Side-chain substitutions in a nanobody against a bacterial DUF2190 protein

The target was a bacterial DUF2190 domain-containing protein: MNIPGLTTAKRAVGAVAPRRICVHGASDGLAAQAADGTALLIGISTDIPANDGQSFDVYRSGLAPVEYGGNVTRGNPLTADSLGRAIAATIPPAATTYIIGFAEESGVLGDIGSALIAPAVLPVSA

The starting binder was a nanobody (VHH) of 123 residues: EVQLVESGGGLVQPGGSLRLSCAASGFTFSYYTMGWFRQAPGQEREFVALIIDGGGRTDYSDSARGRFTISRDNAKNTVYLQMNSLKPEDTGVYFCAASPAYIGRSESGYAYWGQGTQVTVSS

A model of the two together, with the target as the first chain:
């Protein structure tokens, strides 16, 4: 299910594959493919890949398709793996973990699932 | 071809100082977050410091904070690590790394790595 809301243009730093979780780049207007959940996850790329330096769109809200990086159950909070794919976040996390939102659909490694984009942080328990 | 080349390592006595440099090429240096990591023999590589493009937003590991200073010169495509008040625990290979992302402290967010420079603090 894909009902995107806000979409913003960014300039890619490095390559950004389709349907991958993204993070801010080092300066305003830049974005990169996520490599883990240790920084704010800002959105999900479209089905169009981007090369370094190219403009591309990022879904910032709504329901967006996302590639799964492992087993995901509907309702799981989603964080990023080393390739920017969505994986289920551990609750409670061993370390502070950022999520892109929550899985709308269950799936397995390589599936194109659906995520409700609701960026948040899961703090490690005190 | 991306290259990161560290220099400035060496042998120093406890309490001493070293300045590491890392010369970068093959990518748009000003777009990348630059970081330093270190690895002691038999240990995992650990985060030391990072500096984000745009004039000096930095982060440090607890062990580095207050003693080490990361800086960058975008005109020279170079990142530096000034290490003061060195301790034997600081001994290890220091790696320069580059990330396309505004990122935290995890090495998995860094796309490019140098070969490392040895720092030895002998008591």
């Amino acid at each position: 299910m894909n009902i995107p809301g806000l979409t913003t243009a960014k300039r890619a730093v490095g390559a950004v594959a389709p349907r991958r979780i993204c993070v801010h780049g080092a300066s305003d207007g830049l974005a990169a493919q996520a490599a883990d959940g240790t920084a704010l996850l800002i959105g999900i790329s479209t089905d169009i890949p981007a090369n370094d330096g190219q403009s591309f769109d990022v879904y910032r809200s709504g329901l967006a398709p996302v590639e799964y990086g492992g087993n995901v159950t509907r309702g799981n909070p989603l964080t990023a793996d080393s390739l920017g794919r969505a994986i289920a976040a551990t609750i409670p996390p061993a370390a502070t973990t950022y999520i892109i939102g929550f899985a709308e659909e269950s799936g397995v490694l390589g599936d194109i699932g659906s995520a409700l984009i609701a960026p948040a942080v899961l703090p490690v328990s005190a | 071809e991306v290259q990161l080349v560290e220099s400035g390592g060496g042998l120093v006595q406890p309490g001493g100082s070293l300045r590491l440099s890392c010369a970068a090429s093959g990518f748009t240096f000003s777009y990348y977050t630059m970081g330093w990591f270190r690895q002691a023999p038999g240990q995992e590589r650990e985060f030391v410091a990072l500096i984000i493009d745009g004039g000096g937003r930095t982060d440090y590991s607890d062990s580095a904070r207050g003693r080490f200073t990361i800086s960058r010169d975008n005109a020279k495509n170079t990142v530096y690590l000034q290490m003061n008040s060195l301790k034997p625990e600081d001994t290890g290979v220091y790696f320069c790394a580059a990330s396309p992302a505004y990122i935290g402290r995890s090495e998995s967010g860094y796309a490019y790595w140098g070969q490392g420079t040895q720092v030895t603090v002998s008591s």

The site combined strand residues of the target, including Val23, His24, Leu30 and Ala32, with loop residues such as Val13, Gly25, Ala26 and Asp36. Every structure and binding outcome described here was predicted by computer, and none was measured. Residues are numbered sequentially along each chain, without an antibody numbering scheme.

In the starting model, the binder's CDR1 residues Tyr31 and Tyr32 rested on target Leu30 and Val13, respectively, and Ile52 of CDR2 met target Ala26. In CDR3, Pro100 lay against target Val13 and Ala32, while Tyr102 covered target His24, Gly25 and Ala26 and shared a backbone-to-backbone hydrogen bond with His24. Ser106 and Ser108 both hydrogen-bonded to target Asp36. Each mutant was built on and compared with the best design so far, called the reference.

Grafting P100L and Y102V onto the starting design greatly loosened its predicted grip on the target. The mutant could not be placed reliably, so its contacts were unknown. Proline restricts the backbone, and leucine may have relaxed CDR3 where it met target Val13 and Ala32, while valine offered less surface than tyrosine to the stretch around target His24. Either substitution could have been responsible, and neither was kept.

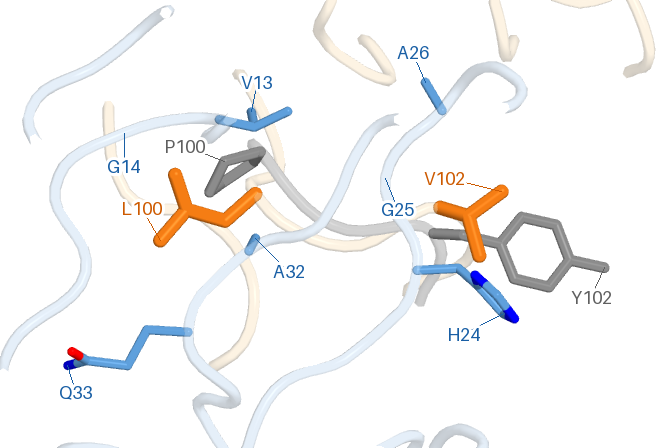
P100L and Y102V near target Val13, His24, Gly25, Ala26 and Ala32, with old side chains in gray, new ones in orange and target residues in blue. Dashes in these pictures mark polar contacts in a single prediction; only those that persist from model to model count as bonds in the text.

With Y31K and S108R included, the binder was predicted to fall far short of the reference. No dependable binding arrangement emerged. The pair replaced an aromatic ring on target Leu30 and a small hydrogen-bond partner of target Asp36 with long, positive side chains. Arginine near an aspartate might look attractive, but opposite charges help only when the geometry lets them meet.

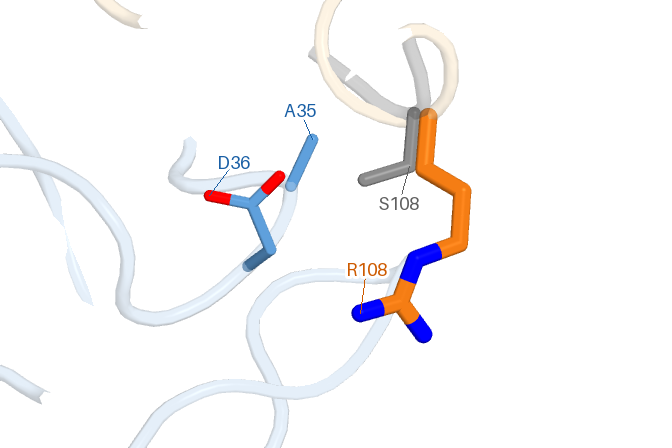
S108R laid onto the reference pose, beside target Ala35 and Asp36.

For G104Y with S108K, predicted affinity improved over the reference. Binder Gly104 in CDR3 had made no consistent contact, whereas tyrosine lay against target Val23, Ala35, Asp36 and Ala39 and hydrogen-bonded to the backbone of Ala35 and Asp36. Lys108 gave up the serine's hydrogen bond and only grazed the target. The gain therefore probably came from the tyrosine, whose ring can cover nonpolar surface while its hydroxyl reaches backbone groups, although it was not tested alone. This mutant became the reference.

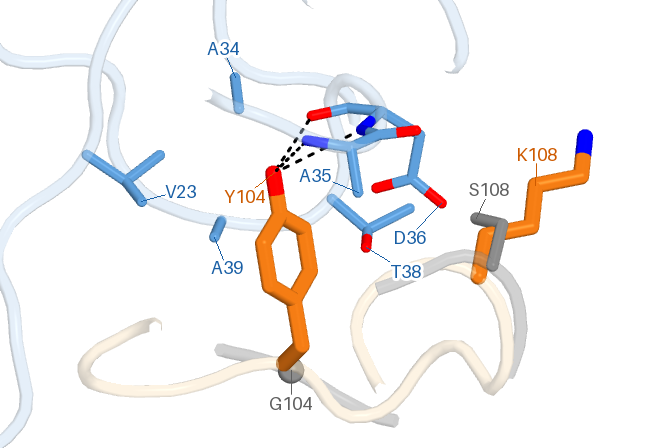
G104Y and S108K with target Val23, Ala35, Asp36, Thr38 and Ala39.

Under Y102R and Y104F, modelled binding was much worse. The model gave no trustworthy placement to inspect. Phenylalanine lacked the hydroxyl that presumably linked binder Tyr104 to the target backbone, and arginine brought a flexible, charged chain to the position beside target His24. Their separate costs could not be told apart.

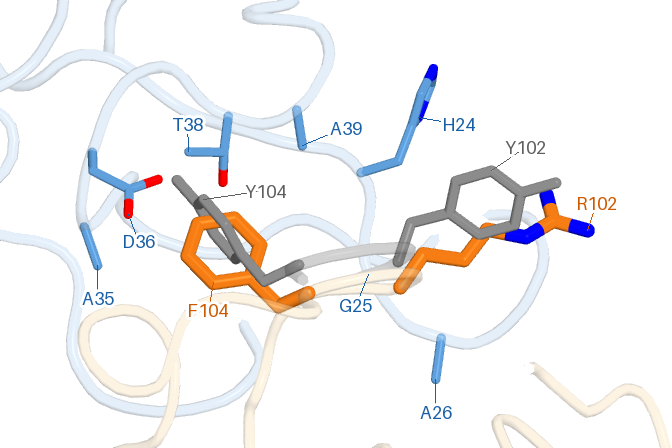
Y102R and Y104F with target His24, Gly25, Ala35, Asp36 and Ala39.

Introducing D53V into the reference weakened its computed hold on the target. Binder Asp53 in CDR2 had only brushed target Ala26 and Ser27. Valine settled against Ala26, as did binder Tyr102, but binder Ile52 lost its contact there. The added nonpolar group seemed to rearrange the existing packing without strengthening it, and the aspartate stayed.

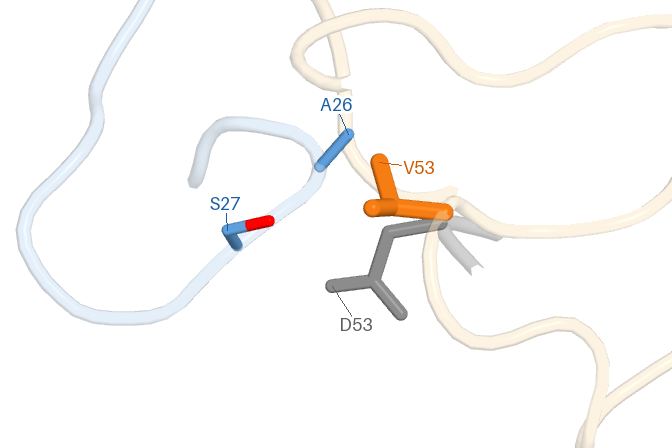
D53V beside target Ala26 and Ser27.

Carrying Y102N, the binder was expected to outbind the reference. In that reference, binder Tyr102 had leaned only on target His24. Asparagine preserved this contact and the backbone hydrogen bond, and also met target Gly25. A bond between backbones needs no particular side chain, and a compact polar one may have fitted this stretch more comfortably than a large ring. The substitution was carried forward.

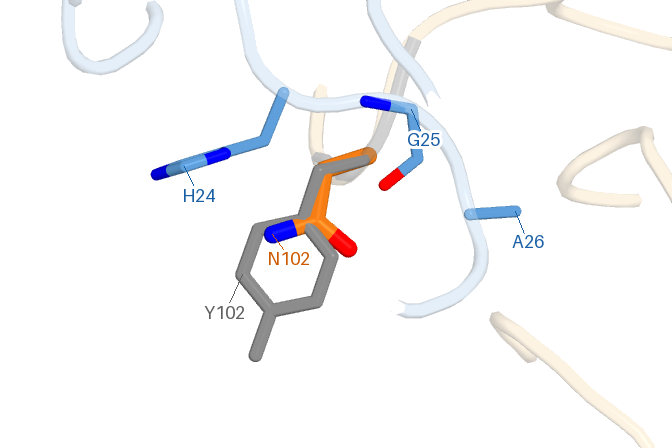
Y102N beside target His24, Gly25 and Ala26.

For Y31V with Y104V, computed affinity diminished relative to the reference. Binder Val31 still reached target Leu30. Val104, however, barely reached target Ala39, where tyrosine had spanned Val23, Ala35, Asp36, Thr38 and Ala39 and bonded to the backbone. That loss was the likelier cause, and a new contact between binder Ser106 and target Thr38 did not rescue the mutant.

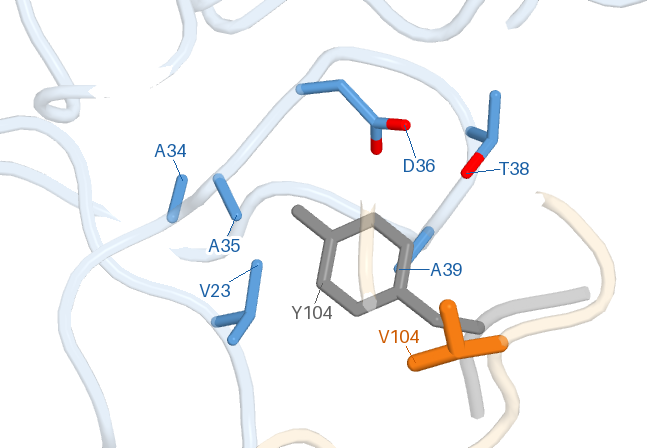
Y104V with target Val23, Ala35, Asp36, Thr38 and Ala39.

Under Y32A and I52V, predicted binding was far poorer. Both substitutions trimmed binder side chains, removing the ring that lay on target Val13 and shortening the group against target Ala26. No convincing complex was obtained. Close nonpolar packing may have been needed at one or both spots.

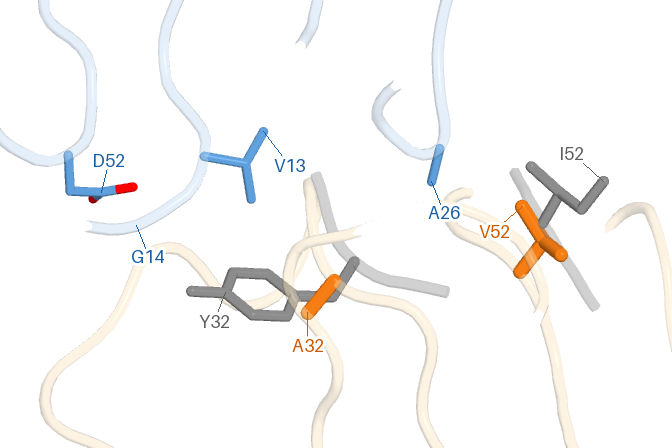
Y32A and I52V with target Val13, Gly14, Ala26 and Asp52.

Adding Y32H and G109D to the reference sharply loosened its modelled grip. The binder's position was again uncertain. Histidine offered target Val13 a smaller, more polar ring than tyrosine. Binder Gly109 had only skimmed target Ala35, but an aspartate there could have strained CDR3 or been repelled by target Asp36. Neither explanation could be singled out.

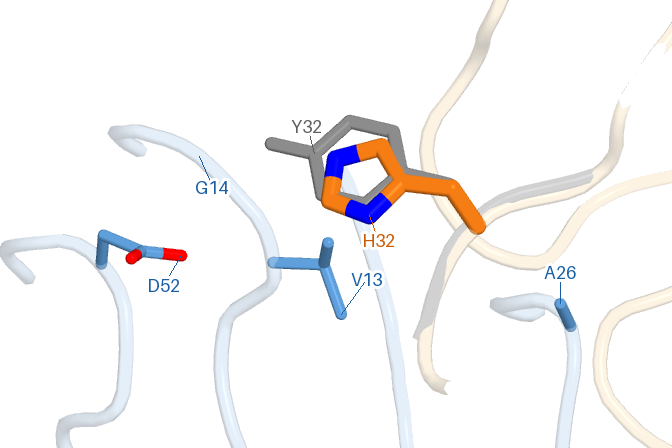
Y32H laid onto the reference pose, with target Val13, Gly14, Ala26 and Asp52.

With P100L and I103L in place, the binder was predicted to underperform the reference by a wide margin. It found no well-defined position on the target. Binder Ile103 had been marginal, just touching target Ala39, whereas Pro100 had sat against target Val13 and Ala32. As both mutants containing P100L fared badly, suspicion fell on the loss of proline, though neither isolated it.

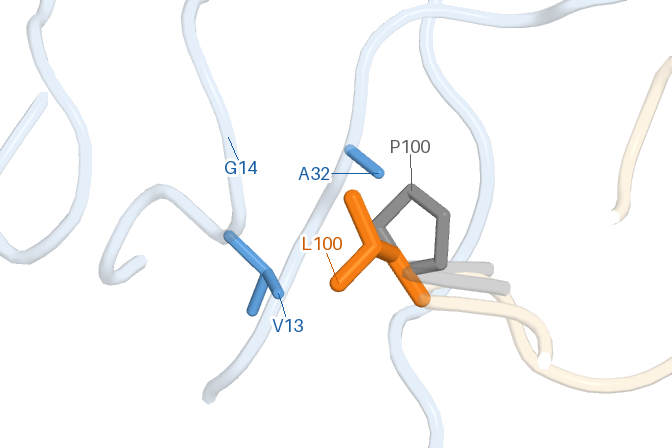
P100L beside target Val13, Gly14 and Ala32.

For T33A, predicted affinity fell below that of the reference. Threonine and alanine at this CDR1 position both made only glancing contact with target Ala26, so the contacts did not explain the result. Thr33 was retained.

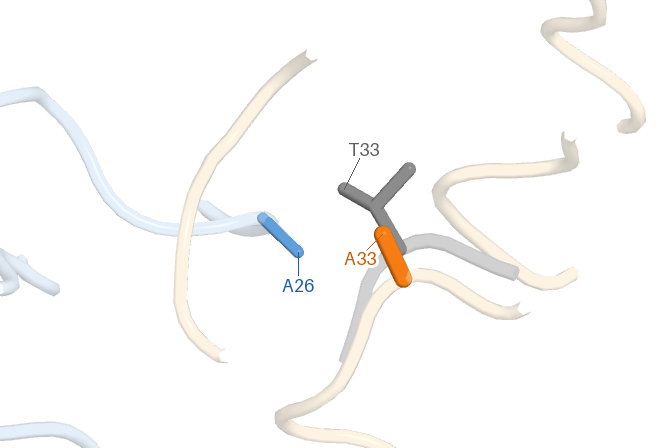
T33A beside target Ala26.

Under N102D and K108S, computed binding to the target was better. Binder Asp102, similar in size to asparagine, kept the backbone bond to target His24 and the packing against His24 and Gly25. Returning position 108 to its starting serine restored the hydrogen bond to target Asp36, which lysine had scarcely touched. That bond was a plausible source of the gain, although the new charge at 102 may also have mattered. Both substitutions entered the reference.

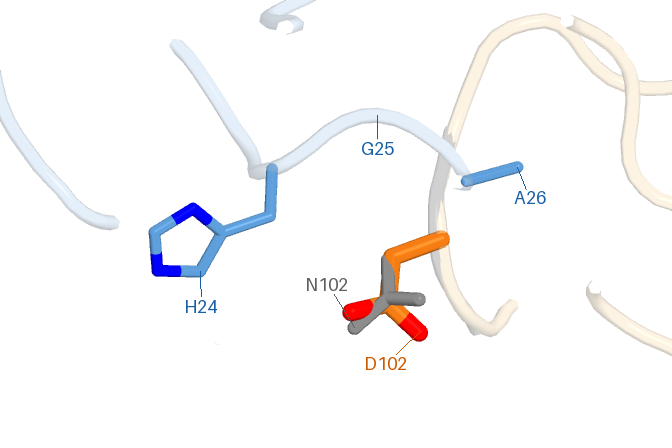
N102D beside target His24, Gly25 and Ala26.

Grafting S106Q onto the reference weakened its predicted hold. Binder Ser106 had hydrogen-bonded to target Asp36. The longer glutamine lay against target Thr38 instead, and binder Tyr104 lost its own contact with that residue. Glutamine can also donate hydrogen bonds, so its length was the more likely problem.

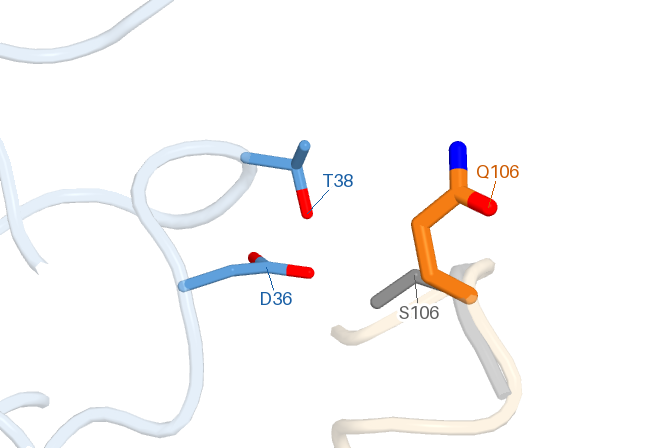
S106Q beside target Asp36 and Thr38.

With Y31F and Y104H included, the binder was expected to trail the reference. Binder Phe31 kept target Leu30 and added Arg11 and Val13. His104 hydrogen-bonded to target Thr38 and touched Ala39, but gave up the tyrosine's backbone bonds and most of its packing. Binder Asp102 also lost target Gly25. The losses in CDR3 appeared to outweigh anything gained in CDR1.

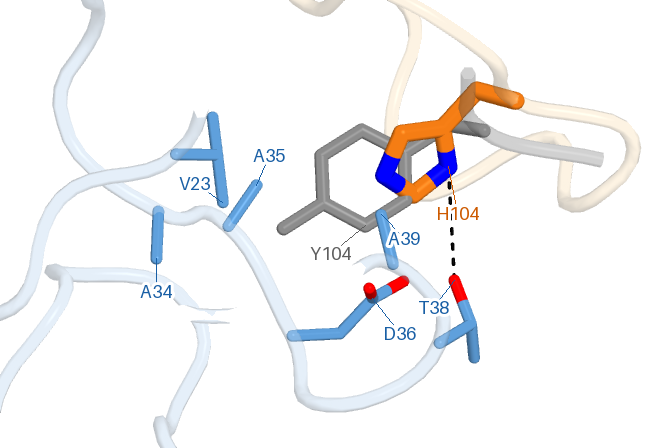
Y104H with target Val23, Ala35, Asp36, Thr38 and Ala39.

For P100W, modelled affinity dropped far below that of the reference. No reliable complex was predicted, and here a single substitution was responsible. Tryptophan may have been too bulky for the space by target Val13 and Ala32, or CDR3 may have needed proline's rigidity. Both readings also fitted the leucine mutants.

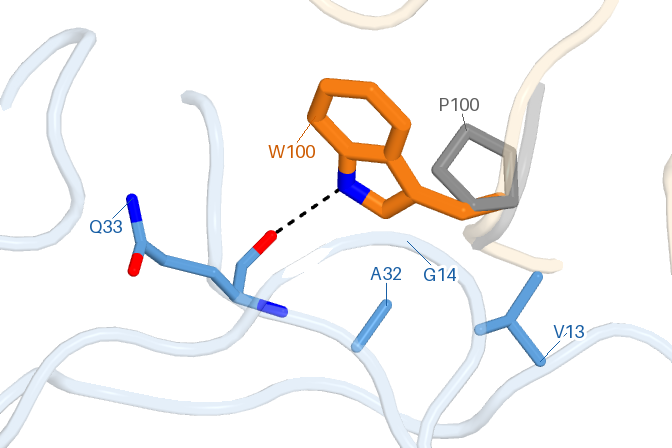
P100W with target Val13, Gly14, Ala32 and Gln33.

The best design overall was the reference formed by N102D and K108S. It differed from the start by Y102D and G104Y, and its predicted binding was far better, although the modelled interface was only moderately certain.

Its sequence was: EVQLVESGGGLVQPGGSLRLSCAASGFTFSYYTMGWFRQAPGQEREFVALIIDGGGRTDYSDSARGRFTISRDNAKNTVYLQMNSLKPEDTGVYFCAASPADIYRSESGYAYWGQGTQVTVSS

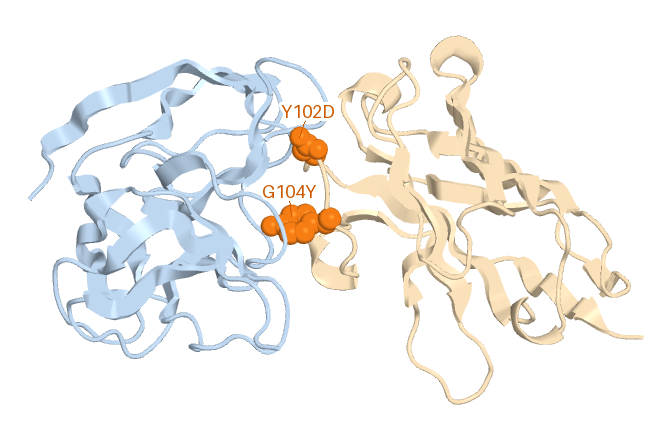
The whole final complex, with the target in pale blue, the binder in pale orange and the side chains changed by Y102D and G104Y as orange spheres.

Taken together, the predictions favored a binder that engaged this target mainly through CDR3. They preferred proline at 100 against target Val13 and Ala32, and a compact polar residue, aspartate or asparagine, at 102, with its backbone bonded to target His24. At 104 they favored tyrosine, combining broad packing with hydrogen bonds to the target backbone, and at 106 and 108, short serines directed at target Asp36. Binder Tyr31, Tyr32 and Ile52 supplied packing against nonpolar target residues, though they were changed only in pairs.

The predictions disfavored tryptophan at binder position 100, glutamine at 106, valine at 53 and alanine at 33. With less certainty, because the evidence came from paired substitutions, they also argued against leucine at 100, replacing Tyr104, shrinking Tyr32 or Ile52, and placing long positive side chains at 31, 102 or 108.